The target was a guanine deaminase-like protein from Bilateria, possibly a single domain of it.

Target sequence: QFVVPGFVDTHIHASQYSNCGKYLDEDMLSWLHKYTFPTEAKFADPNFATTKYWKVVSRVIKNGTTTASYYATIHTSPTLKLCDILQSIGQRAIVGKVNMDQNCPDNYKEKTTTSVQDTLRYVQEVESRKYTHIKPSITPRFAGNCSMELMRRLGHIAKSHNLHVQ

Starting binder: GTRTRTRTIRERDEYGERIIRITTIRYPSGRRIMTIQTRFRDPDGNEMTFTNEFERDEDDGEVQMIHESNIMRFN

Predicted complex (target, then binder):
Amino acid sequence: QFVVPGFVDTHIHASQYSNCGKYLDEDMLSWLHKYTFPTEAKFADPNFATTKYWKVVSRVIKNGTTTASYYATIHTSPTLKLCDILQSIGQRAIVGKVNMDQNCPDNYKEKTTTSVQDTLRYVQEVESRKYTHIKPSITPRFAGNCSMELMRRLGHIAKSHNLHVQ
Amino acid sequence: GTRTRTRTIRERDEYGERIIRITTIRYPSGRRIMTIQTRFRDPDGNEMTFTNEFERDEDDGEVQMIHESNIMRFN
């Protein structure tokens, strides 16, 4: 099984990312800021997200994958659209809304409280929609992108809702 | 041969303690894998563990994210 993040070539402002340098080497940090974060920020647009998620899901299915773990982006509604797409084709999946509240571009960053509230809403919405084989997950991007406060509060949500780990 | 480097970062504040172990493996082929293992413990003793993996292939000279995964566990 593999997890497929979204990415497209774009350019970034590397000077904003010095704090992540203690966690990642420069090649990996450059890759995240040049390609990954700008690409994922585009998923705020529901038309872009829908188009890209169909392509990703189609590729996963063509590769013969029957159960997959997906991590999406920080955007709640587009992540629910991914869940709808997966439900419509009958794929069993774990789908995670990503959490990031630090060391990321301003246009792809969450406030800590909003990230927690949106995660709770995401989990509750996935559960209320009664998807056949789609489960939510808690998906902190990585330690450098998540404050200690965010990690504590996400852990409480995961425990209280007995969530899948991704 | 294959080279492995590991380093550990400890962070602590009022929300808890976080131990981050970063392991980079470089193969003779030029392939590199970076694994970041994070263990977070809050003041009540609840734990959460992440594992992130990044893979780079040096044959084309560009960093490529071939694989990223997160695994989170409680105690």
């Amino acid at each position: 099984q593999f997890v497929v993040p979204g990415f497209v070539d774009t350019h970034i402002h590397a000077s904003q990312y010095s704090n992540c340098g203690k966690y990642l080497d420069e090649d990996m940090l450059s890759w995240l800021h040049k390609y990954t974060f700008p690409t994922e920020a585009k998923f705020a647009d529901p038309n872009f997200a829908t188009t890209k998620y169909w392509k990703v899901v189609s590729r996963v299915i063509k590769n013969g994958t029957t159960t997959a773990s997906y991590y999406a982006t920080i955007h709640t509604s587009p992540t629910l659209k991914l869940c709808d797409i997966l439900q419509s084709i009958g794929q069993r999946a774990i789908v995670g809304k990503v959490n990031m509240d630090q060391n990321c571009p301003d246009n792809y960053k969450e406030k800590t409280t909003t990230s927690v509230q949106d995660t709770l809403r995401y989990v509750q919405e996935v559960e209320s929609r009664k998807y056949t084989h789609i489960k939510p997950s808690i998906t902190p991007r990585f330690a450098g992108n998540c404050s200690m406060e965010l990690m504590r509060r996400l852990g409480h949500i995961a425990k209280s809702h007995n969530l899948h780990v991704q | 041969g294959t080279r492995t480097r590991t380093r550990t970062i400890r962070e602590r504040d009022e929300y808890g303690e976080r131990i981050i172990r970063i392991t980079t493996i470089r193969y003779p082929s030029g392939r590199r894998i970076m694994t970041i293992q994070t263990r977070f413990r809050d003041p009540d003793g609840n734990e959460m563990t992440f594992t992130n993996e990044f893979e780079r292939d040096e044959d084309d000279g560009e960093v490529q994210m071939i694989h990223e995964s997160n695994i989170m566990r409680f105690n």

All structures and binding outcomes described here were computed rather than measured.

In the presence of E68→Q + F74→H, predicted binding appeared unaffected. On the binder's fifth strand, Q68 gave up a salt bridge with target R141 but hydrogen-bonded to the backbone of target P140. In the terminal loop, H74 kept only K159 of the target residues that phenylalanine had covered. The starting binder remained the working design.

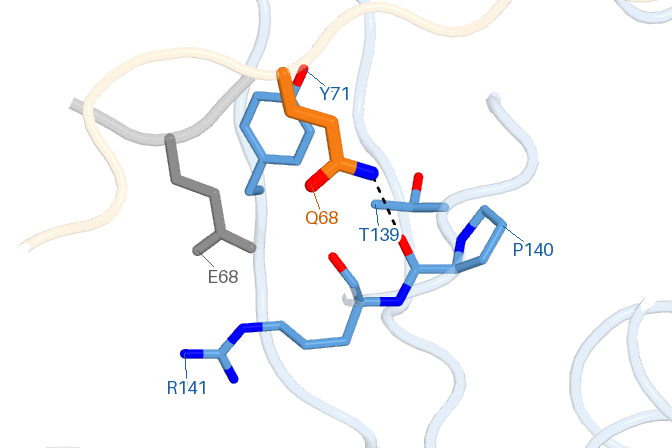
E68→Q near target Y71, P140 and R141, with the old binder laid onto the new pose, the old side chain gray, the new one orange and target residues blue. The close-ups each come from a single predicted structure, whose polar contacts are dashed; the text follows the consensus of the predictions, so the two can differ.

With E14→V + E62→L included, the binder was expected to track the working design closely. Loop position 14 only grazed target R152 in either form, and L62 merely brushed target W31. Such peripheral side chains probably had little to contribute, and neither was kept.

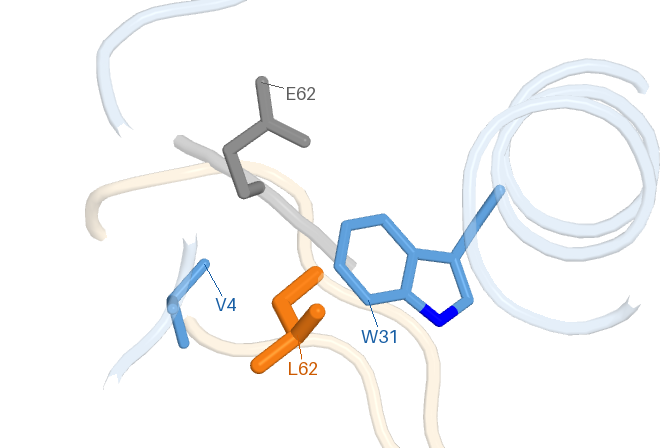
E62→L near target V4 and W31, with the old binder overlaid on the new pose.

The I36→R + D44→E + M65→Q variant was assessed next, and the predicted effect was detrimental. On the third strand, I36 had rested against target F142, whereas arginine turned to target Y23. E44 preserved the salt bridge with target R152, but Q65 left target W31. Replacing hydrophobic side chains with polar ones beside aromatic rings may have been costly, and the variant was discarded.

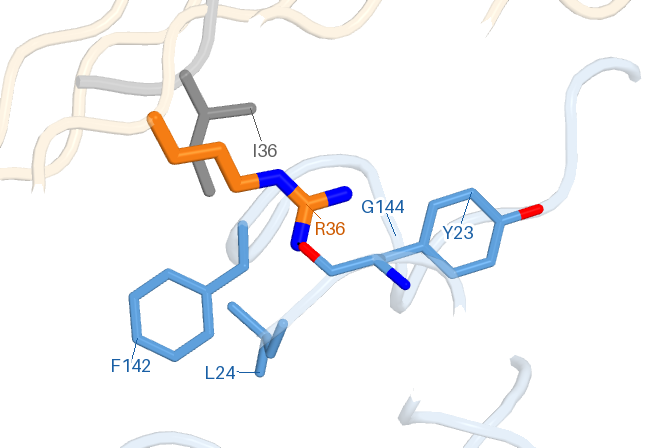
I36→R among target Y23, L24 and F142.

When D60→T + N70→G + F74→H was modelled, the variant bound more strongly than the working design. N70 had hydrogen-bonded to the backbone of target P140; glycine instead made a backbone-to-backbone hydrogen bond with target V165. Removing the side chain may have let the fifth strand approach more closely. T60 only skimmed target W31, and H74 again touched target K159. All three mutations entered the working design.

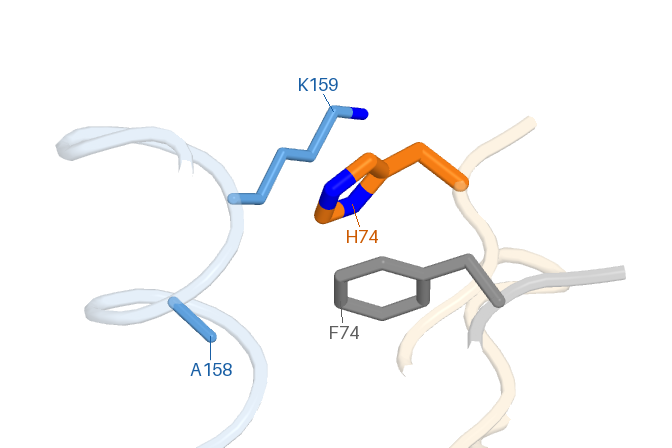
F74→H beside target A158 and K159, with the old binder overlaid on the new pose.

For G70→N + H74→F, predicted affinity fell. N70 contacted target V165 and Q166 but lacked glycine's backbone bond to V165, while F74 added contact with target A158. This reversal left only T60 from the previous step, suggesting that the gain had depended on position 70, position 74 or both. G70 and H74 stayed.

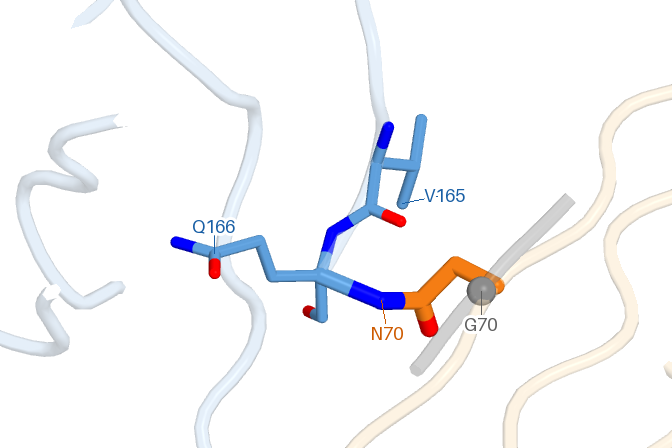
G70→N beside target V165 and Q166.

In the presence of I9→Y + G70→N, predicted binding appeared greatly diminished. On the first strand, I9 had lain against target K22 and Y23. The bulkier tyrosine hydrogen-bonded to that lysine's backbone, while binder R7 lost its own bond there. N70 again forfeited the backbone pairing with target V165. Both ends of the sheet were disturbed, so neither mutation could be blamed alone, and both were dropped.

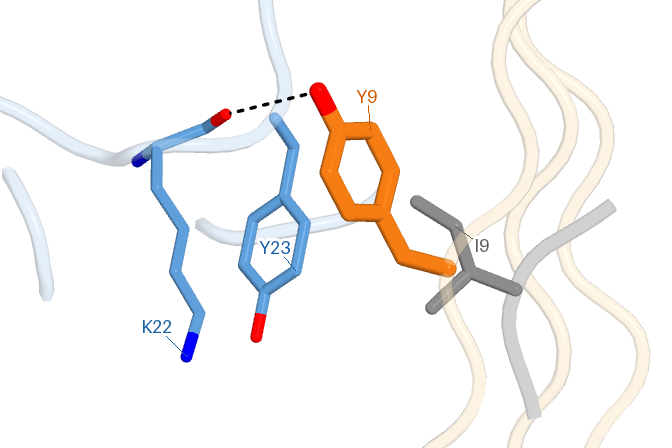
I9→Y against target K22 and Y23.

With Y15→D + R18→M + E68→V included, the binder was expected to match the working design. On the second strand, M18 lost arginine's hydrogen bonds to the backbone of target A143 and C146 but still lay against target A143, M148 and M151, so nonpolar reach may have sufficed. D15 kept tyrosine's neighbours and formed a salt bridge with target R152, while V68 preserved contact with target Y71 and Q166. The working design was unchanged.

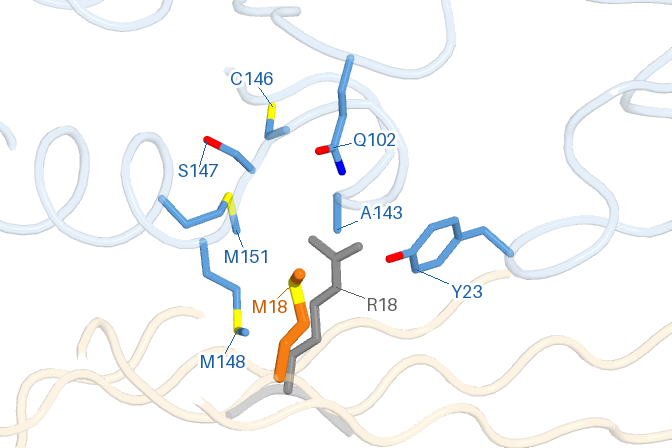
R18→M near target A143, C146, M148 and M151.

The predicted verdict on N46→I + E68→Q was beneficial. On the fourth strand, N46 had hardly reached the target, whereas isoleucine settled against G155, H156 and K159 of a target helix. Glycine leaves an exposed patch on a helix, which a branched hydrophobic side chain can cover. Q68 added a hydrogen bond to the backbone of target Q166. The contributions were not separated, and both mutations were carried forward.

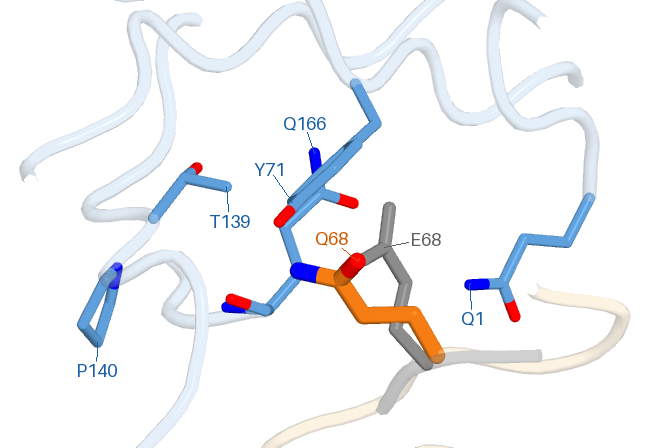
E68→Q among target Y71, P140 and Q166.

When I46→N + G70→N + H74→F was modelled, the variant bound less strongly than the working design. N46 withdrew from the target helix, and binder D42 lost its bonds to target R152 and H156. N70 found a hydrogen bond to the backbone of target I138, and F74 regained target A158, but these evidently did not compensate. The reversals were rejected.

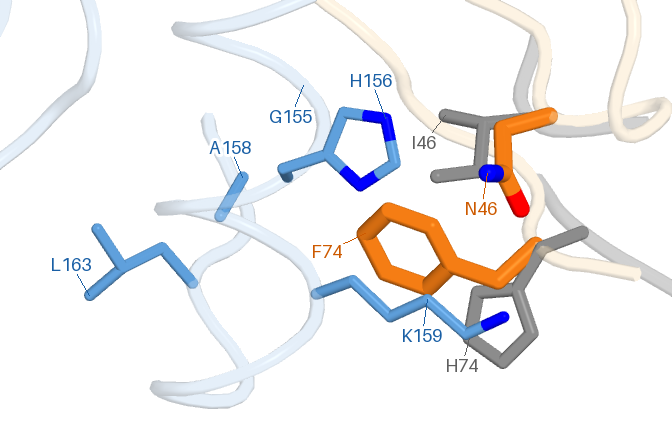
H74→F and I46→N along target G155, H156, A158 and K159.

For R32→M + T60→I + V63→L, predicted affinity stayed level. On the third strand, M32 abandoned salt bridges with target D25 and D27. L63 kept target M28 but lost W31, and I60 made no lasting contact. The contacts did not explain why these losses cost so little, although exposed salt bridges often contribute weakly. None of the mutations was retained.

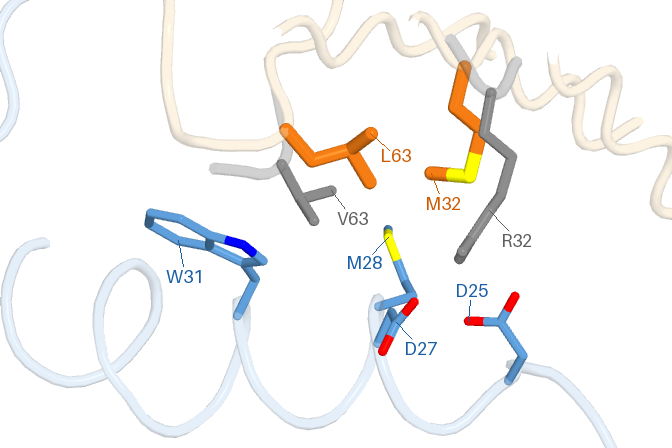
V63→L and R32→M near target D25, D27, M28 and W31.

In the presence of D13→L + Y15→K, predicted binding appeared diminished. L13 touched target M148, as aspartate had. In the adjoining loop, Y15 had spanned target M148, E149 and R152, but lysine reached only E149. Because aspartate had been tolerated here, lost coverage or a positive charge near target R152 seemed a likelier cause than loss of the ring itself. The pair was set aside.

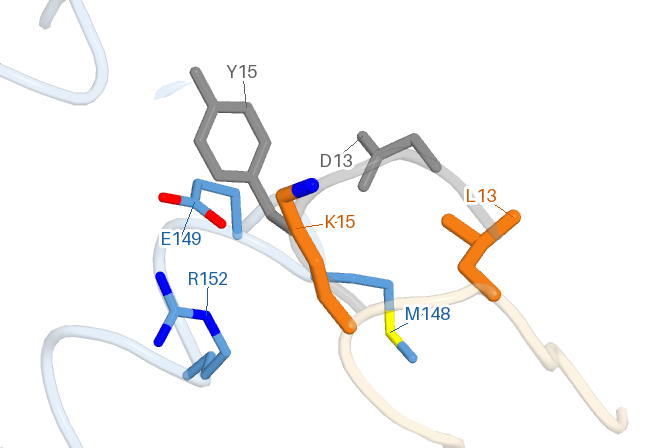
Y15→K and D13→L beside target M148, E149 and R152.

With R18→S + V63→A included, the binder was expected to underperform the working design. Serine lost the hydrogen bonds to target A143 and C146 and, unlike methionine earlier, touched only target M148. A63 lost target M28 and the backbone bond to target W31. Shortening both side chains probably left the interface underfilled, and the longer residues were kept.

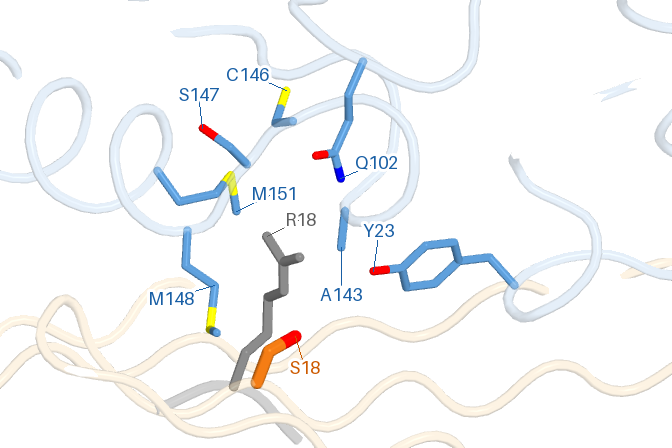
R18→S near target A143, C146 and M148.

The predicted effect of E17→W + E62→D + M65→Q was inconsequential. Position 17, on the second strand, scarcely met target M148 even as tryptophan, and D62 touched target W31 as glutamate had. Q65 gave up methionine's contact with target Y71, which suggested that M65→Q was not the main liability in the third step. The working design stood.

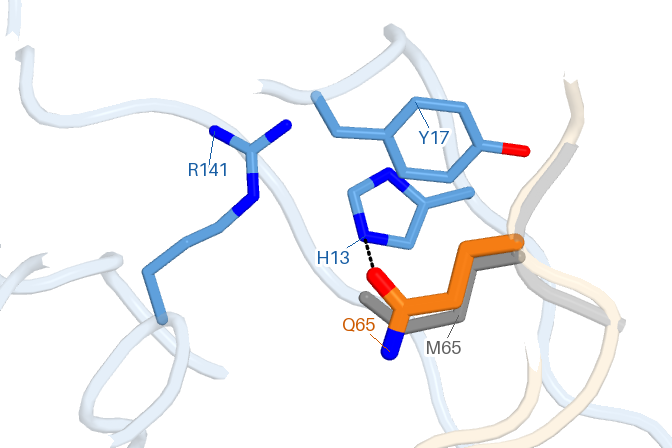
M65→Q near target H13, Y17 and R141, with the old binder overlaid on the new pose.

When I46→N + N52→T + M72→I was modelled, the variant bound more weakly than the working design. T52 gained contact with target F142, while I72, on the fifth strand, exchanged target A158 and K159 for G155. N46 again lost its hold on the target helix, and binder D42 again lost its salt bridge with target R152. The recurrence pointed to position 46 without isolating it, and the variant was rejected.

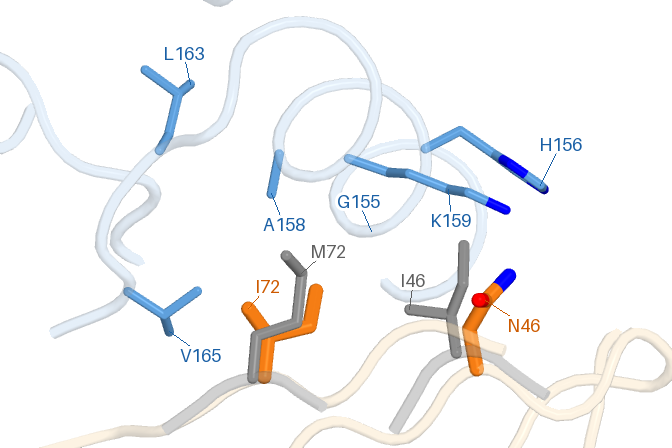
M72→I and I46→N near target G155, H156, K159 and V165.

For I9→K + H74→N, predicted affinity held steady, although the pose shifted. K9 left target K22 and Y23, perhaps repelled by that lysine, and binder R7 and E11 lost their bonds there too. N74 still touched target K159. The contacts offered no clear reason for this tolerance, and the mutations were not adopted.

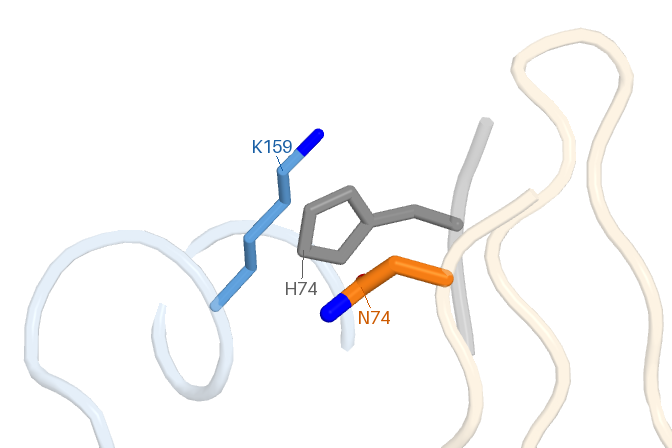
H74→N beside target K159.

In the presence of R18→K + M34→F + F40→S, predicted binding appeared reduced. K18 kept the hydrogen bond to target C146 but lost target A143. On the third strand, F34 retained target M28 but not L24 or D25, and S40 touched only M151 where phenylalanine had covered target M148, M151 and R152. Thinner hydrophobic packing plausibly explained the decline, and all three were dropped.

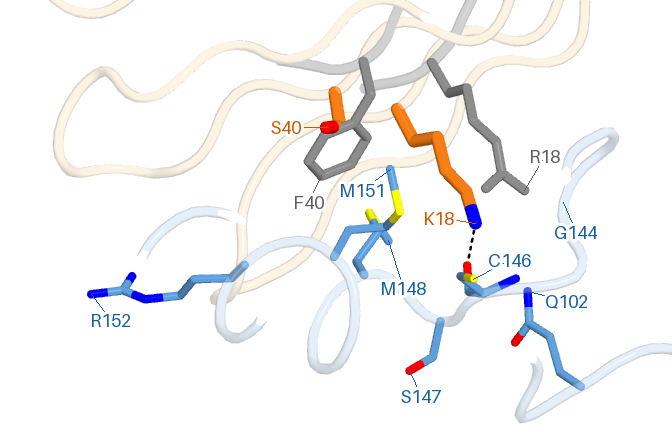
R18→K and F40→S near target C146, M148, M151 and R152.

With I9→V + I20→M + M72→F included, the binder was expected to perform like the working design. V9 kept target K22 but lost Y23, while M20 preserved isoleucine's contacts with target Y23 and A143. F72 added target G155 to methionine's partners. These exchanges conserved hydrophobic character and brought no evident advantage, so they were not kept.

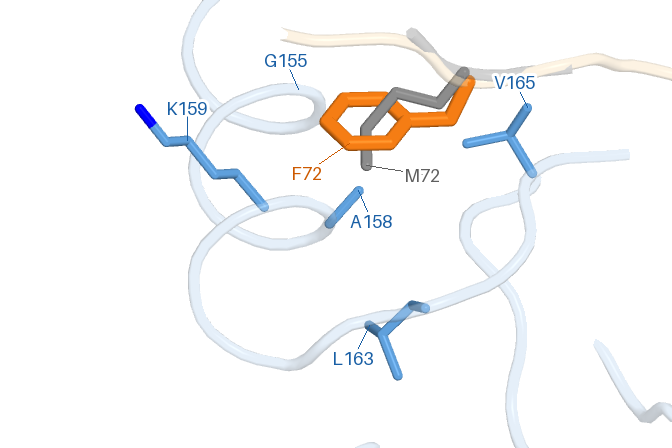
M72→F against target G155, A158, K159 and V165.

The best design was therefore the one from the eighth step, carrying N46→I + D60→T + E68→Q + N70→G + F74→H. It was predicted to bind far better than the starting binder, with a confidently modelled interface.

Final binder: GTRTRTRTIRERDEYGERIIRITTIRYPSGRRIMTIQTRFRDPDGIEMTFTNEFERDEDTGEVQMIHQSGIMRHN

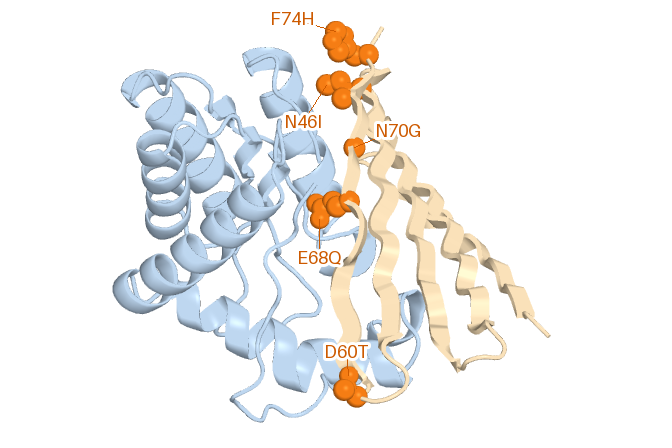
The whole final complex, with the target pale blue, the binder pale orange and side chains that differ from the start shown as orange spheres.

For this target, the predictions favored a sheet with hydrophobic coverage of the helical surface from M148 to K159. On the binder, that meant a large nonpolar side chain at 40, isoleucine at 46, methionine or phenylalanine at 72, and a long side chain at 18, either arginine or methionine, reaching target A143. Binder D42 and D44 complemented target R152 and H156. Glycine was favored at 70, near target V165, while glutamine suited 68 and histidine or asparagine suited 74. Elsewhere, aliphatic residues at binder positions 34, 36 and 63 met target L24, M28, W31 and F142.

The predictions argued against restoring asparagine at binder positions 46 or 70, shrinking 18, 40 or 63, and placing tyrosine at 9, lysine at 15 or arginine at 36. Each of these was tested only alongside other mutations, so the individual preferences remained inferences.